# A nanobody against ThiamineS: substitutions at the interface

The starting design was a nanobody modelled against the ThiamineS protein of Methanothrix. All structures and binding effects described here came from prediction, not laboratory measurement.

Target sequence: MISVSVRIFAGVESERQLVLPEGTSYYEILDLLGINPETVAITRDGVPVPFNDLVLPGEIEIIRVVSAG

Starting nanobody, numbered sequentially: QVQLVESGGGLVQAGGSLRLSCAASGNISIGYIMGWYRQTPGSQRELVATILLSPYNPAGNTNYVDSVKGRFTISGDNAKNTVYLQMSSLKPEDTAVYYCNLLQLPPNAPFQQEYWGQGTQVTVSS

Modelled complex:
């Protein structure tokens, strides 16, 4: 099990704490949170991460993606 | 708010098979982690297997402790909020009380909620 802290920036800032099995991907975090992956980006230490990557312990940010015109 | 009901334990001879079930009811989140733990008297409760379930990945992400790999299989039915532990090639050292566990993160909750079943006895005779 690994520990992940998730900060969500979707108008209102929130923070969630998750304990996950090893081998969990960022897609599965979005599944657990009920977040549509088409609507957000995930960053770790300010760097975007692919949703297919395996999750590492620590803090990530989920940021709402706004579509341009 | 969540109840876990285990079933399927019993007495079986070495080399035999059992299937444990755990049904979750109440306010179950869209995604959750369920697992099986086991405990013998005088020891700490140990992890046996976990599965992460959601409607978006119905096969689930599974993990096992090394001592049960190849013998036990965890599976889930997300539509029924139920997980199963198929135990095969059972050994006397598998004798324990088996507990179901659920971890979930409800909407607006800052951290996961944890629930435990009351346990079901599995006894493997030589």
């Amino acid at each position: 099990m690994i520990s992940v802290s998730v900060r969500i920036f979707a108008g209102v800032e929130s923070e969630r704490q998750l304990v996950l099995p090893e081998g969990t991907s960022y897609y599965e975090i979005l599944d657990l949170l009920g977040i549509n992956p088409e609507t957000v980006a995930i960053t770790r230490d300010g760097v975007p991460v692919p949703f297919n990557d395996l999750v590492l312990p620590g803090e990530i940010e989920i940021i709402r993606v706004v579509s341009a015109g | 708010q969540v109840q876990l009901v285990e079933s399927g334990g019993g007495l079986v001879q070495a080399g035999g098979s059992l299937r444990l079930s755990c049904a979750a009811s109440g306010n179950i989140s869209i995604g959750y982690i369920m697992g099986w733990y086991r405990q013998t008297p005088g020891s700490q409760r140990e992890l046996v297997a976990t599965i992460l379930l959601s409607p978006y990945n119905p096969a689930g992400n599974t993990n096992y402790v090394d001592s049960v790999k190849g013998r036990f299989t965890i599976s889930g039915d997300n539509a029924k909020n139920t997980v199963y532990l198929q135990m095969s090639s059972l050994k006397p050292e598998d004798t324990a009380v088996y507990y179901c566990n659920l971890l979930q993160l409800p909407p607006n909750a800052p951290f996961q909620q944890e629930y435990w079943g009351q346990g079901t006895q599995v006894t493997v005779s030589s």

The binder's CDR2 lay on a target helix, with Leu52 against Glu28 and Leu32, and Ser54 and Tyr56 against Asp31. Its CDR3 followed the target strand from Arg16 to Val19, while Ile33 of CDR1 rested on the target's Pro21. Each variant was built from the parent sequence, the best design up to that point, and all substitutions were in the binder.

## The helix and strand contacts

With Tyr56 to Asp and Ala109 to Asp, predicted binding weakened. Tyr56 had leaned on the target's Asp31, and Ala109 had grazed Arg16. The variant had no reliable placement, possibly because Asp56 brought negative charge to an acidic helix.

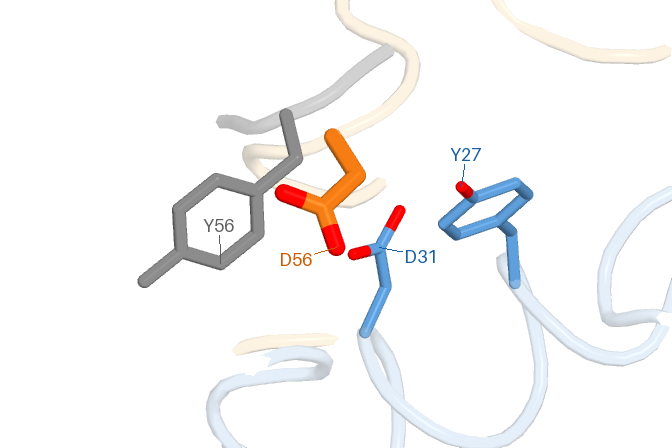
Tyr56 to Asp overlaid on the parent's pose near target Tyr27 and Asp31, with the old side chain gray, the new orange and target residues blue. In every panel, a dashed line is a polar contact in that particular model; the text goes by what most predictions agree on, which may be fewer bonds.

Leu105 to Phe with Phe111 to Tyr was expected to improve binding. Leu105 had touched the target's Arg16 and Leu18, whereas Phe105 reached Leu18, Leu32 and Leu33, a hydrophobic patch plausibly suited to an aromatic ring. Tyr111 gave up the packing on Gln17, and Pro110 lost its backbone bond there. Both substitutions were carried forward.

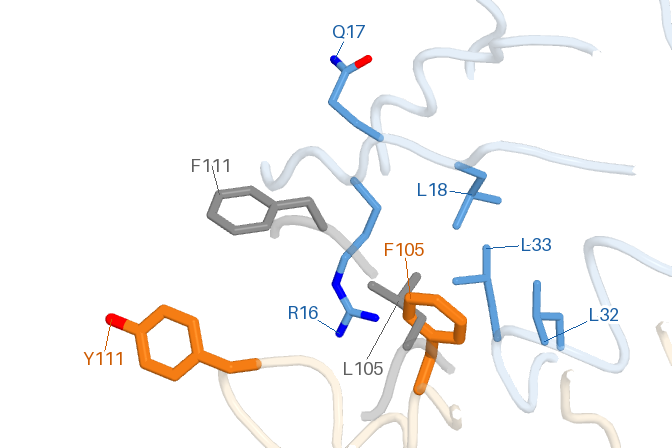
Leu105 to Phe and Phe111 to Tyr, with target Arg16, Gln17, Leu18, Leu32 and Leu33.

## CDR2 and the acidic helix

Relative to the parent sequence, Leu52 to Ile with Tyr56 to Gly greatly weakened the predicted association. Leu52 had packed against the target's Pro21 and Glu28, and Tyr56 against Tyr27 and Glu28. No dependable pose remained, perhaps because one substitution reshaped a contact while the other removed a ring.

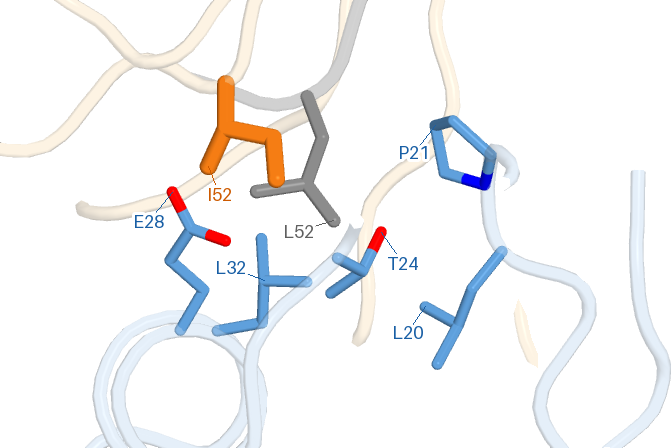
Leu52 to Ile, with target Leu20, Pro21, Thr24, Glu28 and Leu32.

Pro55 to Ala made the binder bind worse in the model. Pro55 had packed on the target's Asp31, and Ala55 offered a backbone hydrogen bond instead. The binder's Ser54 lost its bond to Asp31, while Asn57 gained one to Glu28. Proline's packing and rigidity may have been worth more than the new bonds.

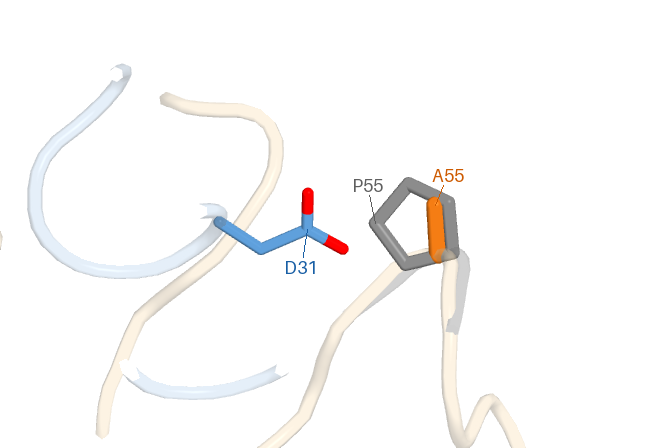
Pro55 to Ala, with target Asp31.

## The leucine patch and its surroundings

Gly31 to Ile with Phe105 to Trp probably left the binder holding the target far less tightly, according to the prediction. Gly31 had just brushed the target's Asp31 and Leu32, and Phe105 had covered the leucine patch. The model could not place this variant confidently, and either larger side chain may have crowded the interface.

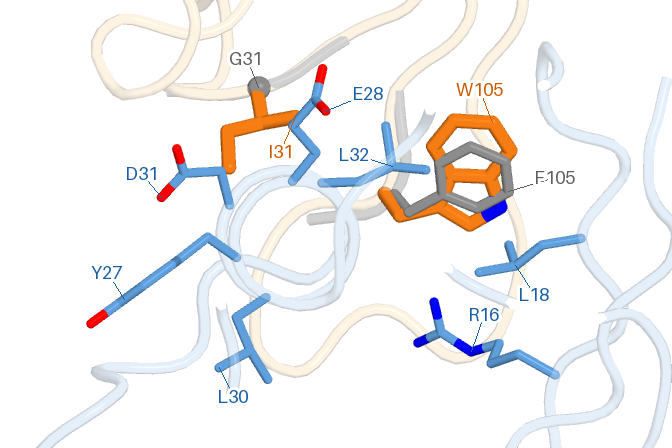
Gly31 to Ile and Phe105 to Trp overlaid on the parent's pose, with target Arg16, Leu18, Tyr27, Glu28, Asp31 and Leu32.

With Tyr56 to Arg, Asn57 to Ser, Phe105 to Gly and Ala109 to Ser, computed binding fell sharply. The pose became uncertain. Arginine might have suited the acidic helix, but the variant also removed the rings that had met the target's Tyr27 and leucines, so no single cause could be identified.

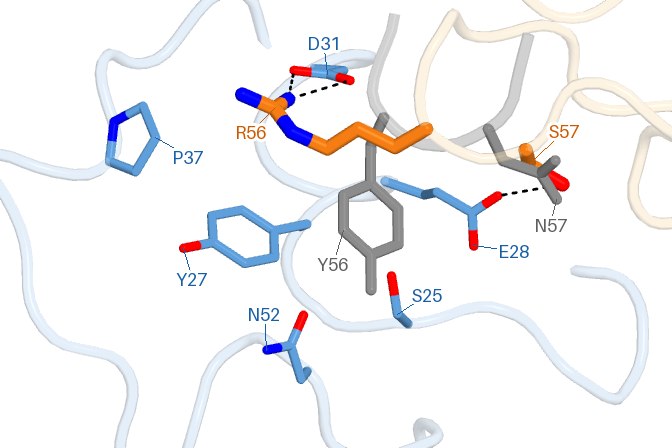
Tyr56 to Arg and Asn57 to Ser, with target Tyr27, Glu28 and Asp31.

Tyr56 to Trp with Ala109 to Asp was expected to weaken binding greatly. No trustworthy pose emerged. Tryptophan may have fitted poorly where Tyr56 had met the target's Tyr27 and Glu28. However, Asp109 had now appeared in two weaker variants, despite the nearby positive charge of the target's Arg16.

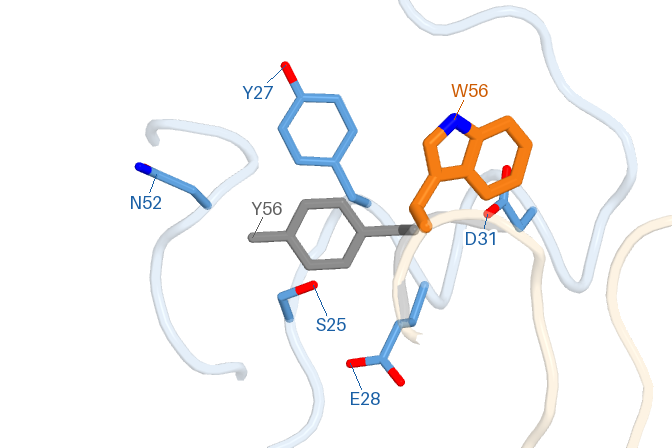
Tyr56 to Trp overlaid on the parent's pose, with target Tyr27, Glu28 and Asp31.

Compared with the parent sequence, Gly31 to Tyr, Ser54 to Val, Asn57 to Arg and Pro107 to Met weakened the modelled association severely. Ser54 had hydrogen-bonded to the target's Asp31, Asn57 had touched Glu28, and Pro107 had lain on Gly34. Every replacement was larger, so crowding could explain why the variant found no settled position.

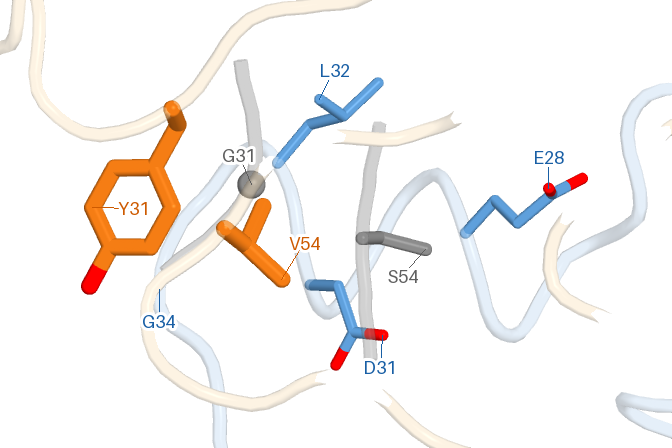
Gly31 to Tyr and Ser54 to Val, with target Glu28, Asp31, Leu32 and Gly34.

## The aromatic contacts and neighbouring loops

Tyr56 to Phe with Phe105 to Tyr made the binder a much poorer predicted partner. One hydroxyl was removed beside the target's helix and another added at its leucine patch, and the pose was no longer reliable. Burying a polar group among leucines was a plausible cost.

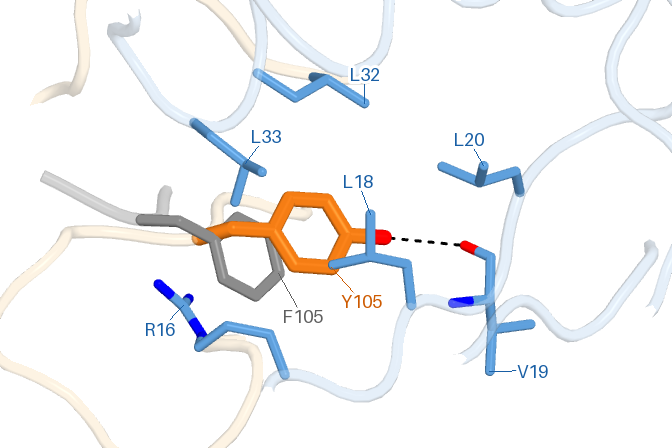
Phe105 to Tyr, with target Leu18, Leu20, Leu32 and Leu33.

Gly31 to Ala, Tyr56 to Phe, Leu103 to Ala and Ala109 to Gln probably tightened binding, as modelled. Ala31 packed against the target's Asp31 and Leu32, which glycine had only skimmed. Phe56 lost the Glu28 contact but kept its packing on Tyr27 and its backbone bond to Asp31. The backbone of Gln109 bonded to Arg16, while position 103 still made no steady contact.

All four were carried forward, though none could be credited alone. The tolerance of Phe56 here pointed to Tyr105 as the likelier problem in the preceding variant.

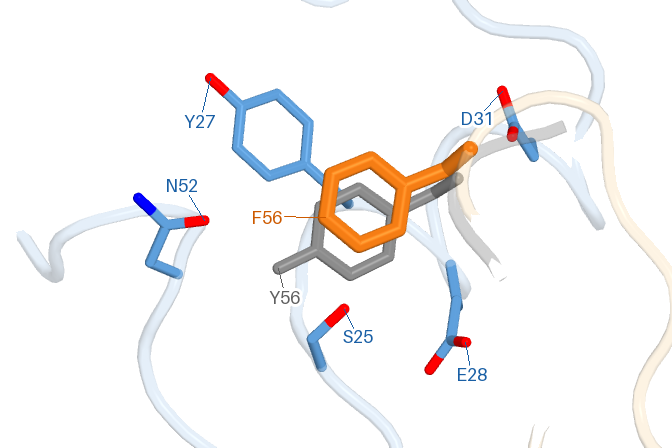
Tyr56 to Phe, with target Tyr27, Glu28 and Asp31.

With Tyr32 to Asn, Ile33 to Val, Ser54 to Lys and Pro107 to Gly, predicted binding dropped steeply. The binder's Ile33 had packed on the target's Leu20, Pro21 and Leu32, and Ser54 on Asp31, while the other two had made only glancing contact. Shortening Ile33 or lengthening Ser54 may have contributed to the loss of a credible pose.

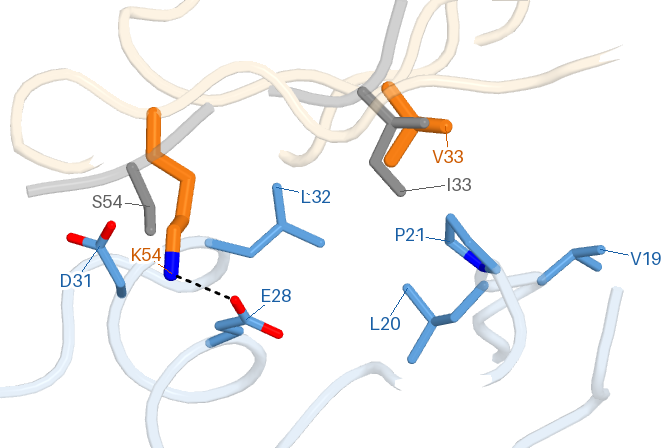
Ile33 to Val and Ser54 to Lys, with target Leu20, Pro21, Asp31 and Leu32.

Ser54 to Tyr with Gln112 to Glu was expected to weaken binding substantially. Gln112 had only brushed the target's Gln17 and Val19, whereas Ser54 had sat against Asp31. Placement was again uncertain. Valine, lysine and tyrosine at position 54 had all accompanied large losses, suggesting limited room, although none was tested alone.

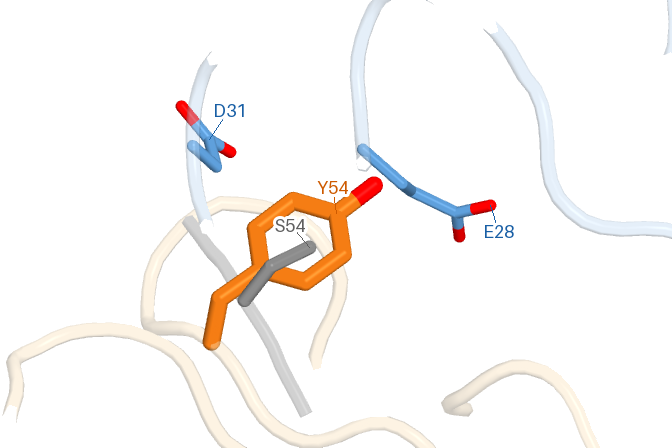
Ser54 to Tyr overlaid on the parent's pose, with target Glu28 and Asp31.

Against the parent sequence, Phe56 to Ile with Tyr111 to Ala weakened the computed association. Ile56 kept the contact with the target's Tyr27 and added packing on Glu28 and Asp31, while Ala111, like tyrosine, scarcely reached Arg16. The binder's Phe105 lost its backbone bond to Arg16, so a disturbed CDR3 may have outweighed the added packing.

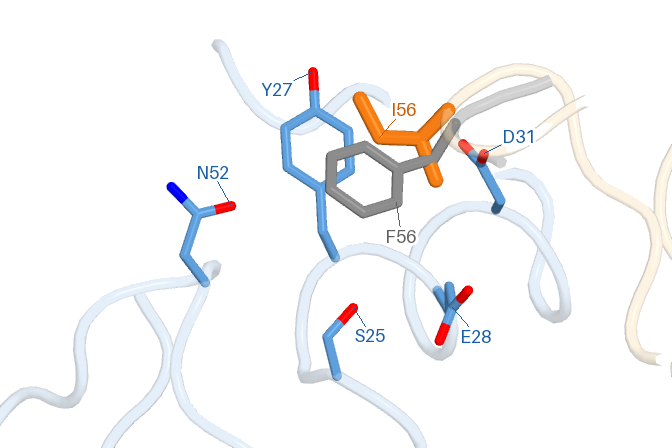
Phe56 to Ile, with target Tyr27, Glu28 and Asp31.

## CDR3 along the target strand

Leu52 to Val with Phe105 to Thr made the binder bind far worse in the prediction. Both original residues had packed on the target's Leu32, with Leu52 also covering Glu28 and Phe105 covering Leu18. The shorter replacements presumably could not span those distances, and no convincing pose formed.

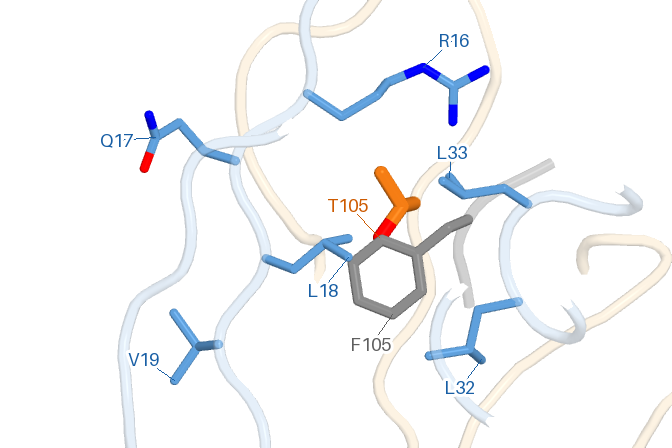
Phe105 to Thr, with target Arg16, Leu18, Leu32 and Leu33.

Phe105 to Leu probably left the binder attached much less tightly, by the model's estimate. This lone reversion removed the ring from the target's Leu18 and Leu32 and left the pose unresolved. Leucine had been workable in the starting design, so the revised interface had apparently come to depend on phenylalanine's reach.

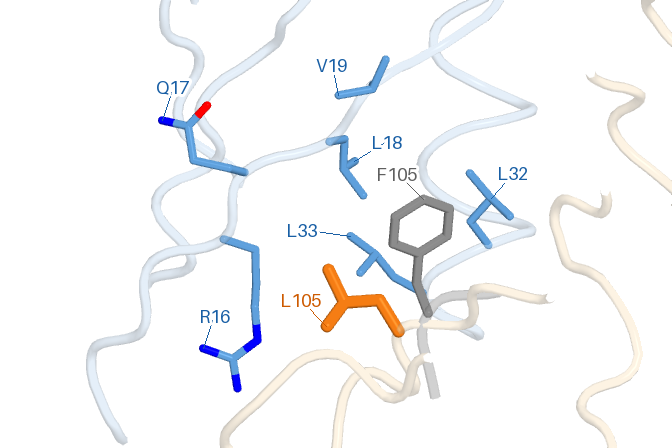
Phe105 to Leu, with target Arg16, Leu18, Leu32 and Leu33.

With Pro110 to Ile, predicted binding improved. The backbone of Pro110 had bonded to the target's Arg16, whereas Ile110 paired backbone to backbone with Gln17 and packed against it. The binder's Tyr111 also gained packing on Gln17, Gln112 bonded to the backbone of Val19, and framework Leu47 reached Met1. Isoleucine favors extended backbones and may have aligned CDR3 better with the strand. The substitution was kept.

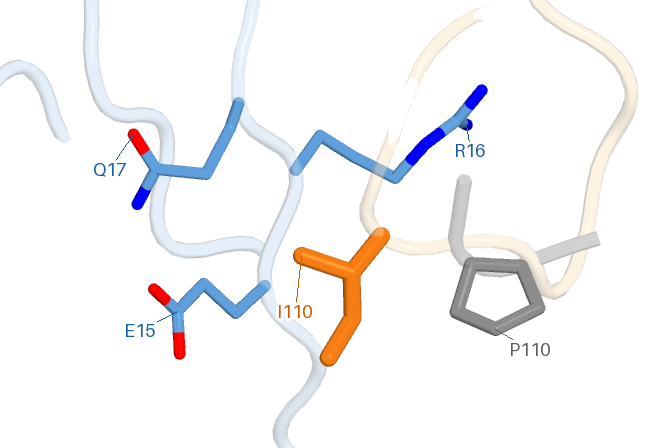
Pro110 to Ile, with target Glu15, Arg16 and Gln17.

## What the target favors

That variant was the best overall, with a confidently modelled interface and far better predicted binding than the starting design.

Final nanobody: QVQLVESGGGLVQAGGSLRLSCAASGNISIAYIMGWYRQTPGSQRELVATILLSPFNPAGNTNYVDSVKGRFTISGDNAKNTVYLQMSSLKPEDTAVYYCNLAQFPPNQIYQQEYWGQGTQVTVSS

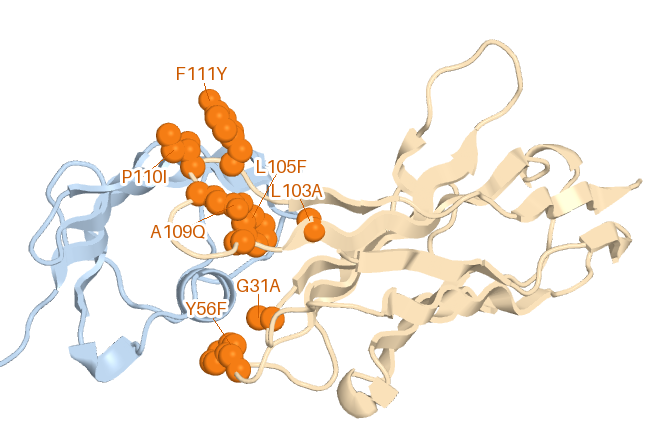
The final complex, with the target pale blue, the binder pale orange and side chains differing from the start as orange spheres.

The predictions favored phenylalanine at binder position 105, against the target's Leu18 and Leu32, and isoleucine at 110, beside Gln17. Hydrogen bonds from the CDR3 backbone to Arg16, and from Gln112 to Val19, completed the strand contact. These backbone-mediated bonds suggested that loop shape mattered alongside side-chain chemistry.

At the helix, the favored binder combined small residues, Ala31 and Ser54, with Pro55 against the target's Asp31. It placed hydrophobic Ile33 and Leu52 on the target's Leu32, an aromatic ring at 56 on Tyr27, and polar framework Asn61 against Glu28.

The clearest changes to avoid were trading Phe105 for leucine and Pro55 for alanine, each tested alone. Combined variants also argued, less directly, against bulk at binder positions 31 and 54, branching close to the backbone at 52, aspartate at 109, and polar or oversized side chains at 105.